Target, the catalytic subunit of a bacterial molybdopterin synthase: MTEAALDLGELLRAVQSPEHGGIACFLGTVRNHHGGREVLRLEYSAYGPMVEAECARIVAEAEARWQVAVALRHRIGRLEIGDTAVAVVAASAHRDEAFVACRHVIEELKRRVPIWKREVFADGTVEWVGSGSAGQLDSGSTGQRDSEFHVTGALGGTSR

Starting design, a 63-residue minibinder: MESYMAVFKDDDELWLGLAEDSDNEEDVVEFYEENGYVILPDKLTVEEFAEAAEKLRKELFGN

Modelled complex:
Amino acid sequence: MTEAALDLGELLRAVQSPEHGGIACFLGTVRNHHGGREVLRLEYSAYGPMVEAECARIVAEAEARWQVAVALRHRIGRLEIGDTAVAVVAASAHRDEAFVACRHVIEELKRRVPIWKREVFADGTVEWVGSGSAGQLDSGSTGQRDSEFHVTGALGGTSR
Amino acid sequence: MESYMAVFKDDDELWLGLAEDSDNEEDVVEFYEENGYVILPDKLTVEEFAEAAEKLRKELFGN
């Protein structure tokens, strides 16, 4: 987790090897809308050491499973529309494993790692969304809609 | 040492690929096209890929 802008070149250098013939990269950006409403900016937050440990486990699992090298970085703090919030880079001997591993890492990050975001909308509302807890719990056994975390309130001084 | 860059963009997600595995370009093309990727015409080194990816991200998402 970092507050600094993501450096794709740094991530690529971390995974490069003469033995690698394929690279896959995923970049997630801050979009300008959510649920049909315009988003002006957002802030990411995460629960420190537990998040870092879980990210490390996800990476290690992928590296062991597909014999790939993976670098993962997620920003925290304030981001503007179009900023890169998350980057995953996977490199391997062949492109298939890089693609599959890269996809796996980002999917597991969204499912397992509690990263919260606060979205500031153009209508002056501010909402909190948890990627893991609000997560579209695909199992459905604990996926009630009231498990999504939203704070709906027109605190006019916090938007714009 | 140079290879083609493959690009897939969704709403807020950008997927990029660089395959230095060029043993069979038809298989590379088929793989990316089956997954909805567009293959860009210029061949790139890894260093050029990082620069091109950042430029493309800014062009597509505006920041």
């Amino acid at each position: 987790m970092t507050e600094a802008a993501l450096d794709l070149g740094e991530l690529l250098r971390a995974v490069q090897s003469p033995e690698h013939g394929g690279i896959a990269c995923f970049l997630g950006t801050v979009r300008n809308h959510h649920g049909g409403r315009e988003v002006l900016r957002l802030e990411y937050s995460a629960y420190g050491p537990m998040v870092e440990a879980e990210c490390a486990r996800i990476v290690a699992e992928a590296e062991a499973r597909w014999q790939v090298a993976v670098a993962l970085r997620h920003r925290i703090g304030r981001l503007e529309i179009g900023d890169t919030a998350v980057a995953v880079v996977a490199a391997s001997a062949h492109r298939d494993e890089a693609f599959v591993a890269c996809r796996h890492v980002i999917e597991e990050l969204k499912r397992r790692v509690p990263i919260w975001k606060r979205e500031v909308f153009a209508d002056g509302t501010v909402e909190w969304v948890g990627s893991g807890s609000a997560g579209q719990l695909d199992s459905g056994s604990t996926g009630q809609r009231d498990s999504e975390f939203h704070v709906t309130g027109a605190l006019g001084g916090t938007s714009r | 040492m140079e290879s083609y860059m493959a690009v897939f963009k969704d709403d807020d997600e950008l997927w990029l690929g660089l395959a230095e595995d060029s043993d069979n370009e038809e298989d590379v093309v088929e793989f990316y096209e089956e997954n909805g990727y567009v293959i860009l015409p210029d061949k790139l080194t890894v260093e050029e890929f990082a620069e091109a990816a950042e430029k493309l991200r800014k062009e597509l998402f505006g920041n």

The site centers on the target's strand from G21 to T29, which pairs with the binder's second strand through backbone hydrogen bonds. On one side, the binder's first helix faces a helical surface bearing target R95, D96 and F99. On the other, its second helix reaches target L12 and the loop from I81 to T84. All complexes described here are modeled, and the outcomes are predicted from those models, not measured.

## Mutant 1: D12N/N35R

Binder D12, in a loop, hydrogen-bonds to target T29 through its backbone and rests against R31. Binder N35, in the first helix, has no steady partner. How does D12N/N35R compare with the starting design?

Result: The mutant is expected to be a stronger binder and becomes the running best, so both substitutions carry forward. N12 adds a hydrogen bond to the backbone of target T29, and R35 lies against target F99. An amide can donate hydrogen bonds and arginine suits aromatic rings, so either change could be responsible.

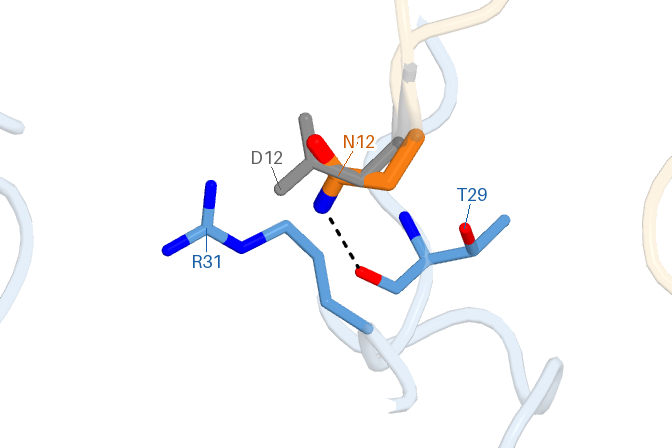
D12N beside target T29 and R31, with the old side chain gray, the new one orange and target residues blue. These views use one predicted model apiece and draw its polar contacts as dashes; some don't hold up in repeat predictions, and the text doesn't count them.

## Mutant 2: L16E

In the pairing strand, binder L16 bonds backbone to backbone with target C25 and packs against it. What does L16E do?

Result: A much weaker binder is expected, and the mutant cannot be placed reliably on the target. Burying a charge on this largely nonpolar surface is probably costly.

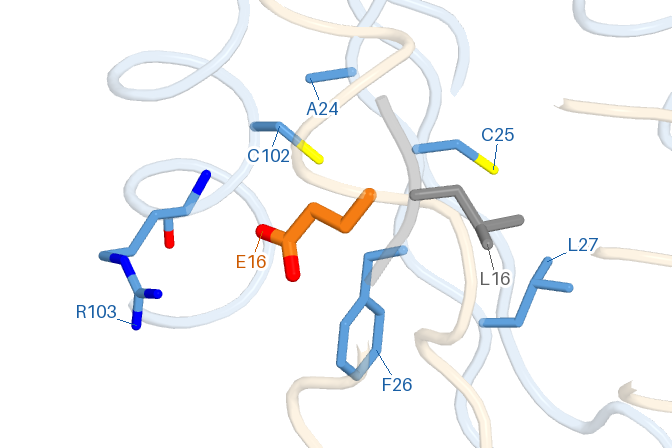
L16E, laid onto the earlier design's pose, near target C25, F26 and L27.

## Mutant 3: D27W

Binder D27, in the first helix, only grazes target R95. What happens when D27W puts a large ring there?

Result: This mutant is expected to be a far weaker binder. W27 meets target R95 and F99, but binder F31 loses target R95 and D96, and binder R35 loses F99. The tryptophan seems to compete with its neighbors for the same surface.

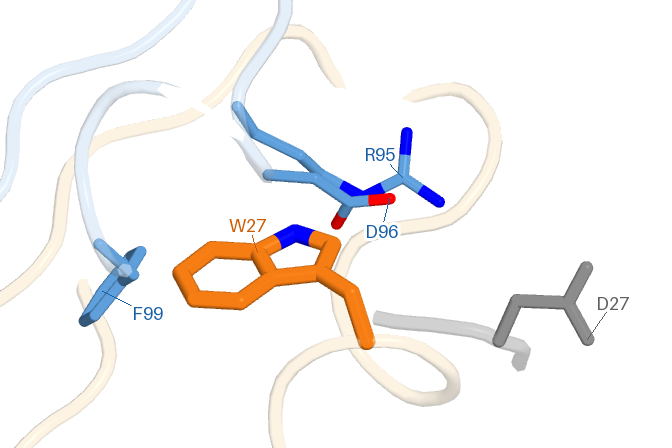
D27W near target R95, D96 and F99, with the old binder laid onto the new pose.

## Mutant 4: L18V

Binder L18, in the strand, sits against target I23 and pairs with its backbone. Does the shorter side chain of L18V matter?

Result: The mutant is expected to be about as strong a binder as the running best, and L18 stays. V18 keeps both interactions, although binder V46 loses target I23 and binder F49 loses target C25. Valine, nonpolar and well suited to strands, appears to be an adequate stand-in.

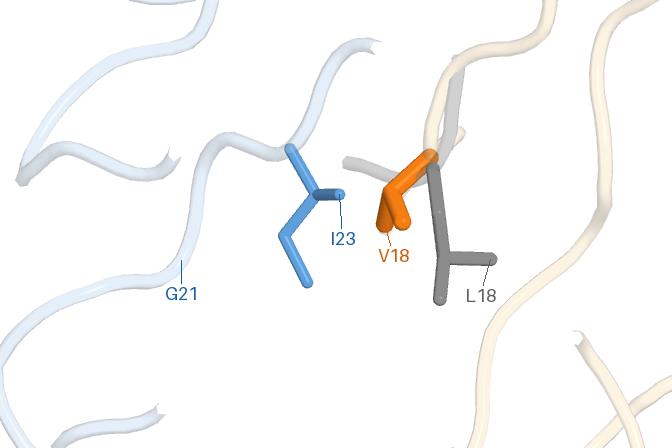
L18V with target G21 and I23.

## Mutant 5: F31I

From the first helix, the ring of binder F31 covers target R95, D96 and F99. How does F31I fare?

Result: It is expected to be a weaker binder. I31 only brushes target R95, and binder Y32 takes over from R35 against target F99. A compact, branched side chain probably cannot span the patch as a flat ring does.

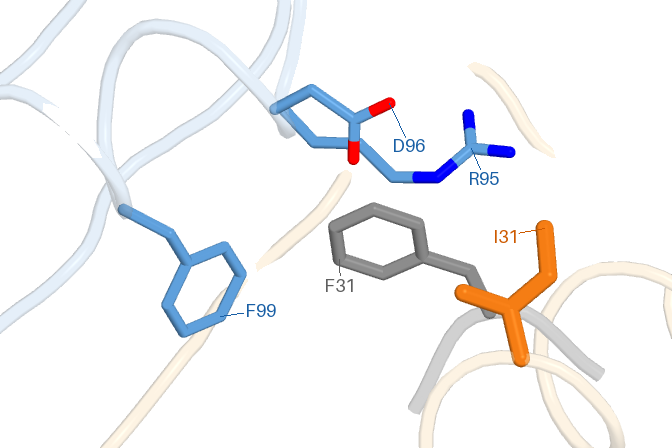
F31I facing target R95, D96 and F99.

## Mutant 6: N12L

Binder N12 hydrogen-bonds to target T29 and leans on R31. What follows from N12L, which is similar in size but nonpolar?

Result: The expectation is a weaker binder. Leucine keeps the bonds made by its own backbone and packs against target T29 and R31, but the side-chain hydrogen bond disappears, and binder R57 loses touch with T29. This suggests that the amide is worth more here than added nonpolar contact.

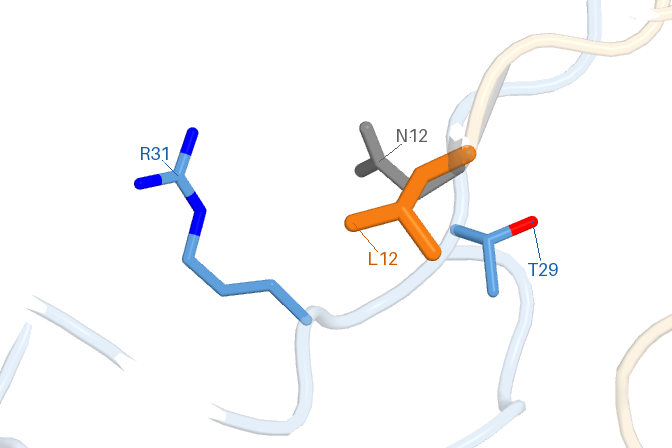
N12L next to target T29 and R31.

## Mutant 7: F31V/Y32R

Binder F31 lies across target R95, D96 and F99, and its helix neighbor Y32 also touches R95. What is the effect of F31V/Y32R?

Result: The pair is expected to make a much weaker binder, and no dependable bound arrangement emerges. Removing both rings may strip the helix of its packing, and the new arginine may repel target R95, but the two effects cannot be separated.

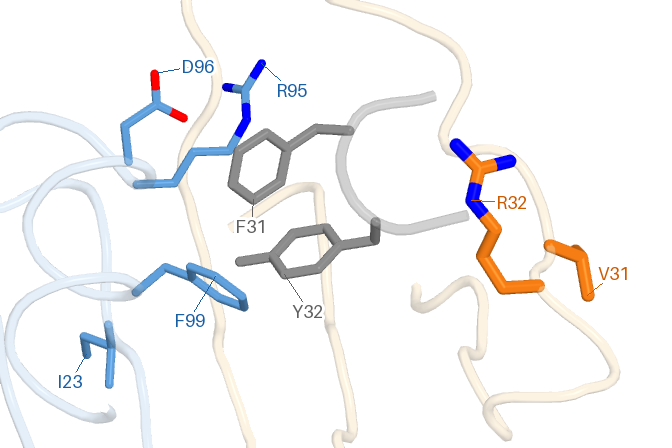
F31V/Y32R, laid onto the earlier design's pose, near target I23, R95, D96 and F99.

## Mutant 8: D11G

Binder D11 forms a salt bridge from its loop to target R31. What happens when D11G removes the side chain?

Result: Neither a stronger nor a weaker binder is expected, so D11 remains. G11 has no lasting contact, while binder E20 picks up target R95. The bridge may contribute little, as is common where water competes for charged groups.

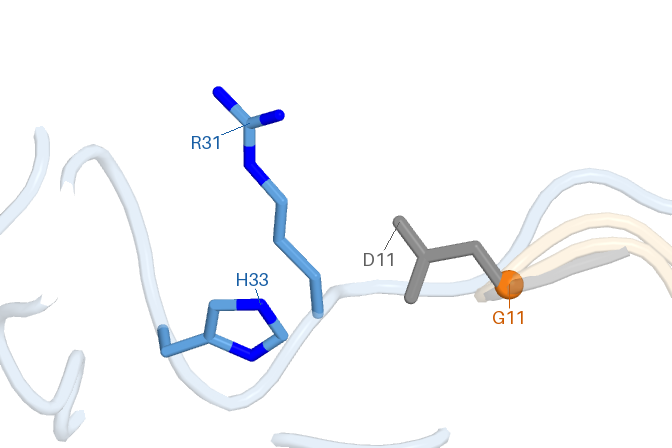
D11G near target R31 and H33.

## Mutant 9: Y37V

In the loop after the first helix, binder Y37 rests on target F99. How does Y37V compare?

Result: This one is expected to be a far weaker binder. V37 makes only glancing contact with target L155. Binder F31 and R35 both lose target F99 and binder L16 loses its packing with C25, though binder M1 gains G21. The tyrosine likely supports the whole cluster around F99.

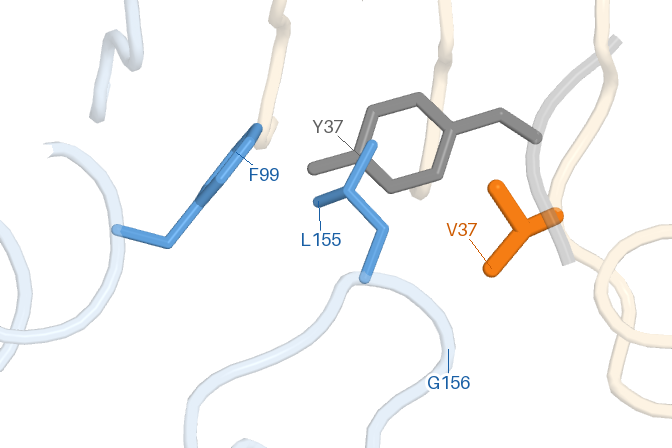
Y37V with target F99, L155 and G156.

## Mutant 10: W15I/N63H

Binder W15 extends from the strand to target F26, C102, R103 and I106. The binder's terminal N63 hydrogen-bonds to target D83 and the backbone of I81. What does W15I/N63H do?

Result: A much weaker binder is expected, and it shifts on the target. I15 touches target F26 and A154, while H63 merely skims I81 and G82. Losing the broad tryptophan ring is a plausible cause, but the lost terminal hydrogen bonds may share the blame.

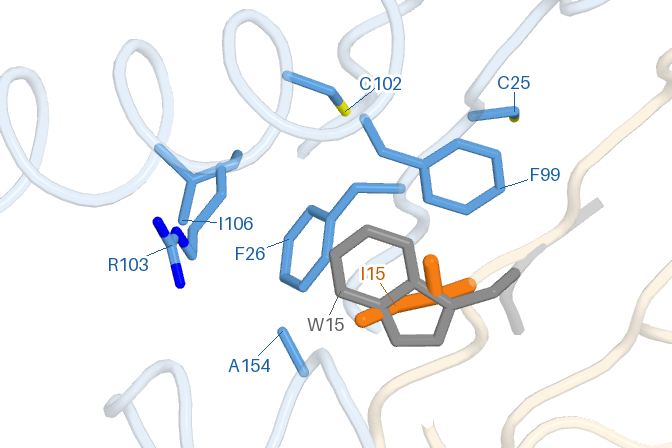
W15I among target residues including F26, C102, R103, I106 and A154.

## Mutant 11: V28I

Binder V28, in the first helix, scarcely reaches target R95. What difference does the extra carbon of V28I make?

Result: The mutant is expected to be a stronger binder, and V28I joins the running best. I28 settles against target R95, while binder D21 gains a backbone hydrogen bond with target G21 and packing with G21 and H94. The longer side chain probably fills a small gap and steadies the nearby loop.

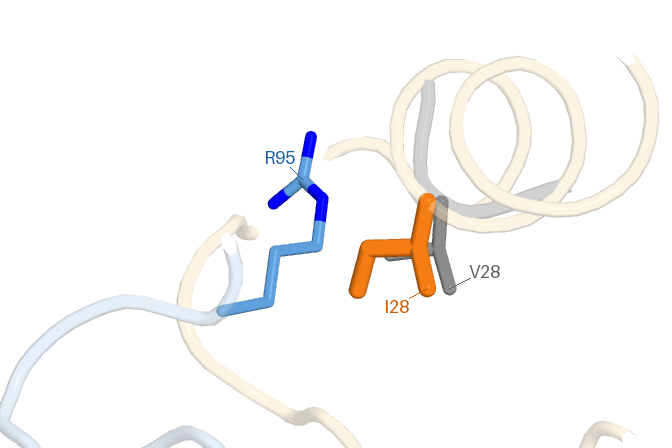
V28I beside target R95, with the old binder laid onto the new pose.

## Mutant 12: F31Y

Binder F31 still contacts target R95, D96 and F99. What comes of adding a hydroxyl with F31Y?

Result: It is expected to be a far weaker binder. Y31 keeps target R95 and D96 and hydrogen-bonds to D96, but leaves F99. Binder Y32 gains R95 and F99, while binder A19 loses R95 and binder D21 loses G21. Accommodating the hydroxyl apparently costs more than its hydrogen bond returns.

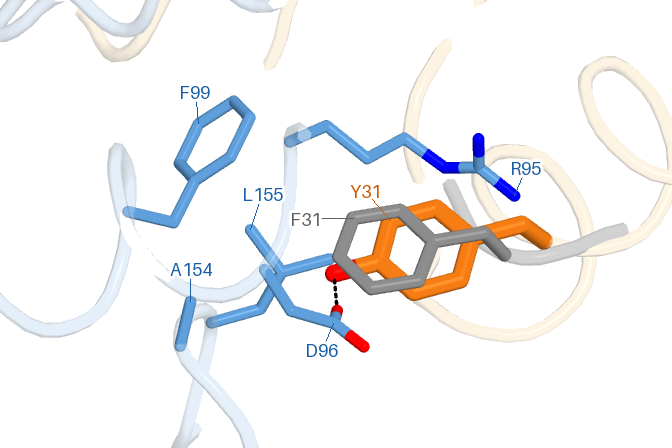
F31Y with target R95, D96, F99, A154 and L155.

## Mutant 13: A19L

At the end of the strand, binder A19 touches target R95. How does the larger side chain of A19L fare?

Result: A weaker binder is expected. L19 gives up target R95 and only grazes G21. Binder Y32 gains R95, but binder D21 loses target G21 and H94. Leucine may be too bulky to let the adjoining loop sit close.

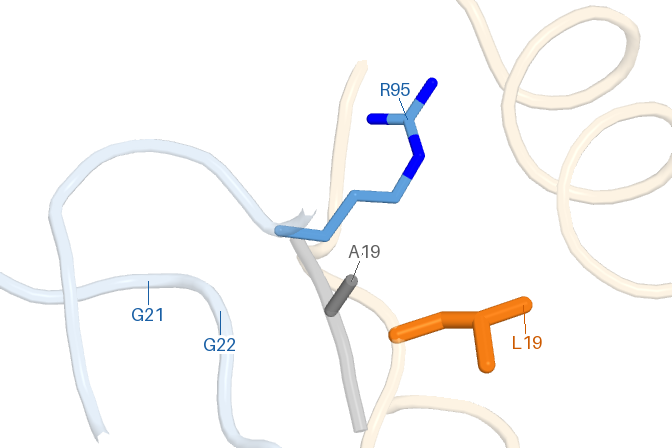
A19L near target G21, G22 and R95.

## Mutant 14: D21E/F61L

Binder D21 pairs with the backbone of target G21, touches H94, and holds R95 by a salt bridge and a hydrogen bond to its backbone. Binder F61, in the second helix, rests on target T29. What is the outcome of D21E/F61L?

Result: Together they are expected to give a weaker binder. E21 has no steady contact, and binder E20 engages target H94 and R95 instead. L61 still meets T29. Glutamate may be too long for the aspartate's niche, though F61L could also contribute.

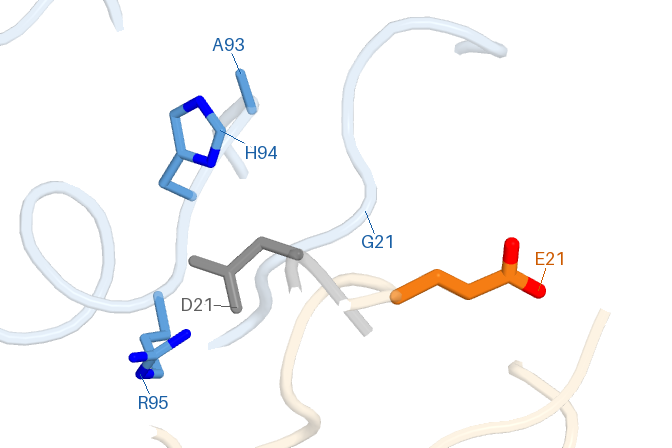
D21E beside target G21, A93, H94 and R95.

## Mutant 15: F49Y/N63K

Binder F49, in the second helix, contacts target L12 and C25, and binder N63 hydrogen-bonds to the backbone of target I81. Where does F49Y/N63K stand?

Result: The mutant is expected to be a weaker binder. Y49 keeps the same partners, while K63 loses the hydrogen bond and only skirts target E80 to D83. Either that loss or a hydroxyl in nonpolar surroundings could account for the drop.

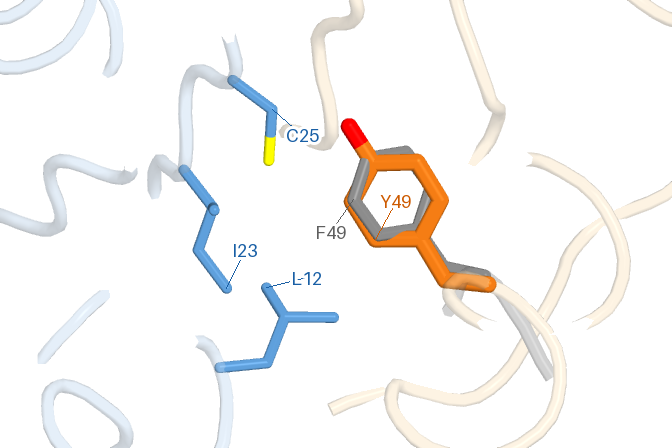
F49Y facing target L12, I23 and C25.

## Mutant 16: F31L

Binder F31 presents an aromatic ring to target R95, D96 and F99. What happens with the aliphatic side chain of F31L?

Result: The expectation is a much weaker binder. L31 retains only target D96. Binder A19 loses target R95, and binder D21 loses H94 and its bond to the R95 backbone. Since isoleucine and tyrosine also fall short, the position seems to need a flat ring with no polar tip.

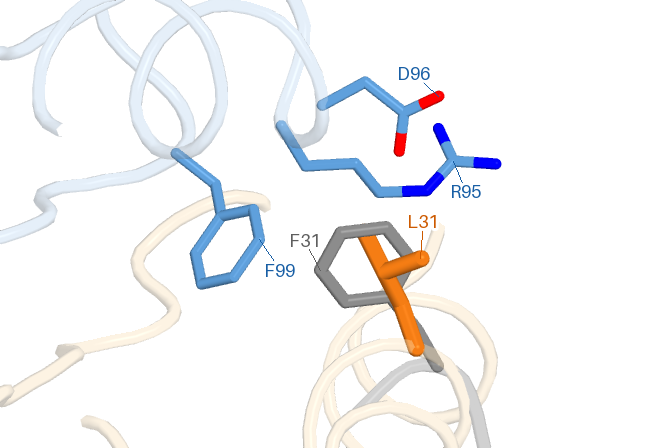
F31L next to target R95, D96 and F99.

## Mutant 17: I28Y

Binder I28 lies against target R95. What does a further increase in size, I28Y, bring?

Result: This mutant is expected to be a weaker binder. Y28 still meets target R95, but binder D21 loses target H94 and its hydrogen bonds to the backbones of G21 and R95. Tyrosine probably overfills a space that valine underfills.

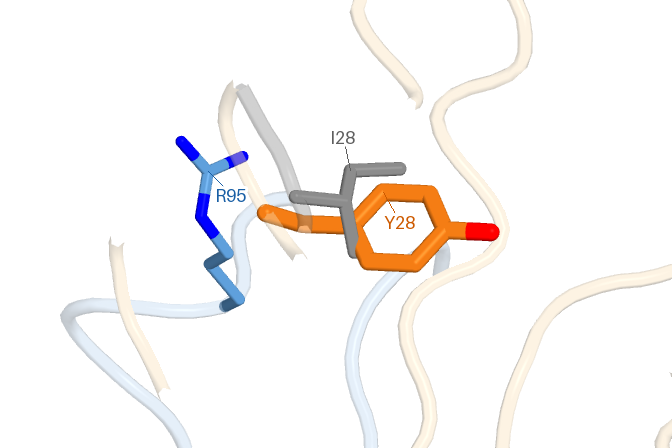
I28Y beside target R95.

## Mutant 18: E20N

Binder E20, in the loop after the strand, bonds backbone to backbone with target G21. How does the shorter, neutral side chain of E20N compare?

Result: A stronger binder is expected, and E20N enters the running best. N20 makes the same backbone bond, so the contacts do not explain the gain. Asparagine may suit the loop's shape, or ease repulsion among the binder's many acidic residues.

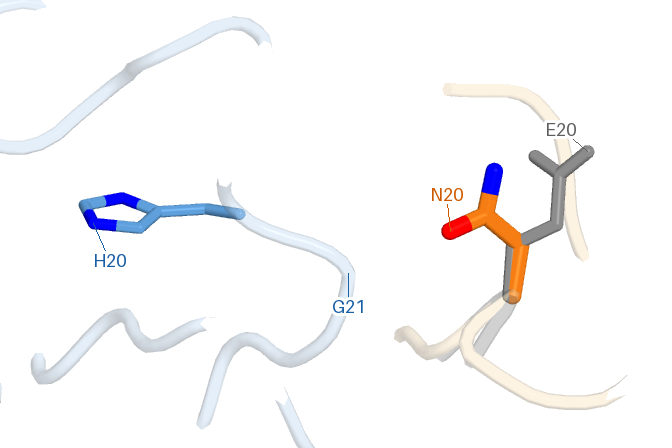
E20N near target H20 and G21.

## Mutant 19: F49H

Binder F49 sits on target L12 and C25. What follows when F49H exchanges one ring for another?

Result: The mutant is expected to be a far weaker binder. H49 has no stable contact, binder V46 loses target I23, and binder I28 loses target R95. Histidine is likely too small and polar for this hydrophobic patch.

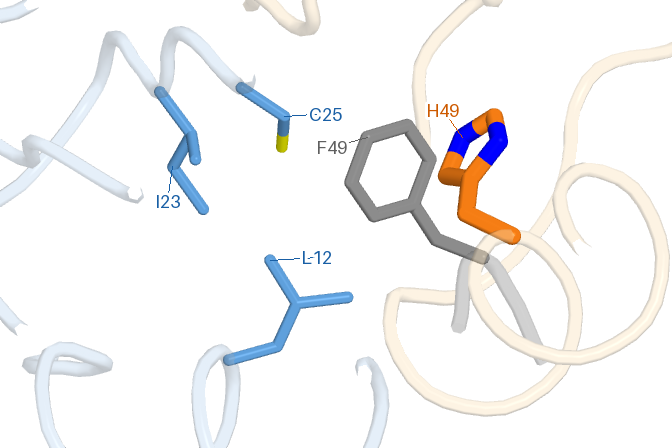
F49H with target L12, I23 and C25.

## What this target wants

The best design overall is mutant 18, which carries D12N/E20N/V28I/N35R and is expected to be a much stronger binder than the starting design.

Its sequence: MESYMAVFKDDNELWLGLANDSDNEEDIVEFYEERGYVILPDKLTVEEFAEAAEKLRKELFGN

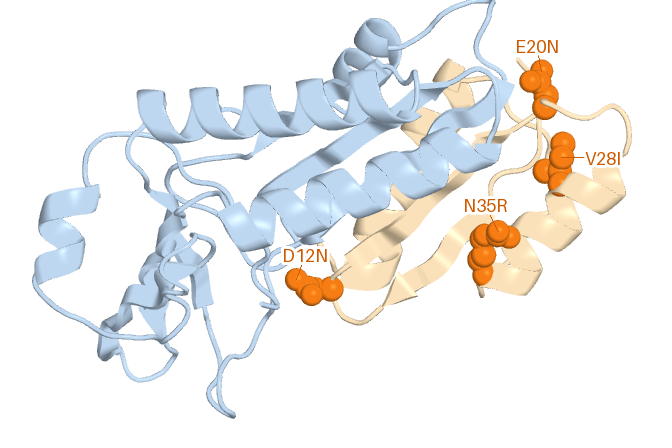
The final complex, with the target pale blue, the binder pale orange and the side chains that differ from the start as orange spheres.

The predictions favor a binder strand that pairs with the target's strand and offers it nonpolar side chains: leucine at binder position 16, leucine or valine at 18, and probably tryptophan at 15. Aromatic residues flank it, with binder F31 and Y37 at target F99, and binder F49 on target L12 and C25.

Around target R95, the predictions reward close size matching, with alanine at binder position 19, isoleucine at 28 and probably aspartate at 21. Asparagine is favored at binder loop positions 12 and 20. Arginine at 35 may help, although it is tested only alongside D12N, and the salt bridge from binder D11 appears dispensable.

The substitutions to avoid, by these predictions, are an acidic residue at binder position 16, bulky side chains at 19, 27 or 28, loss of the ring at 31 or 37, and a more polar ring at 31 or 49. A new contact tends not to pay when it displaces those its neighbors already make.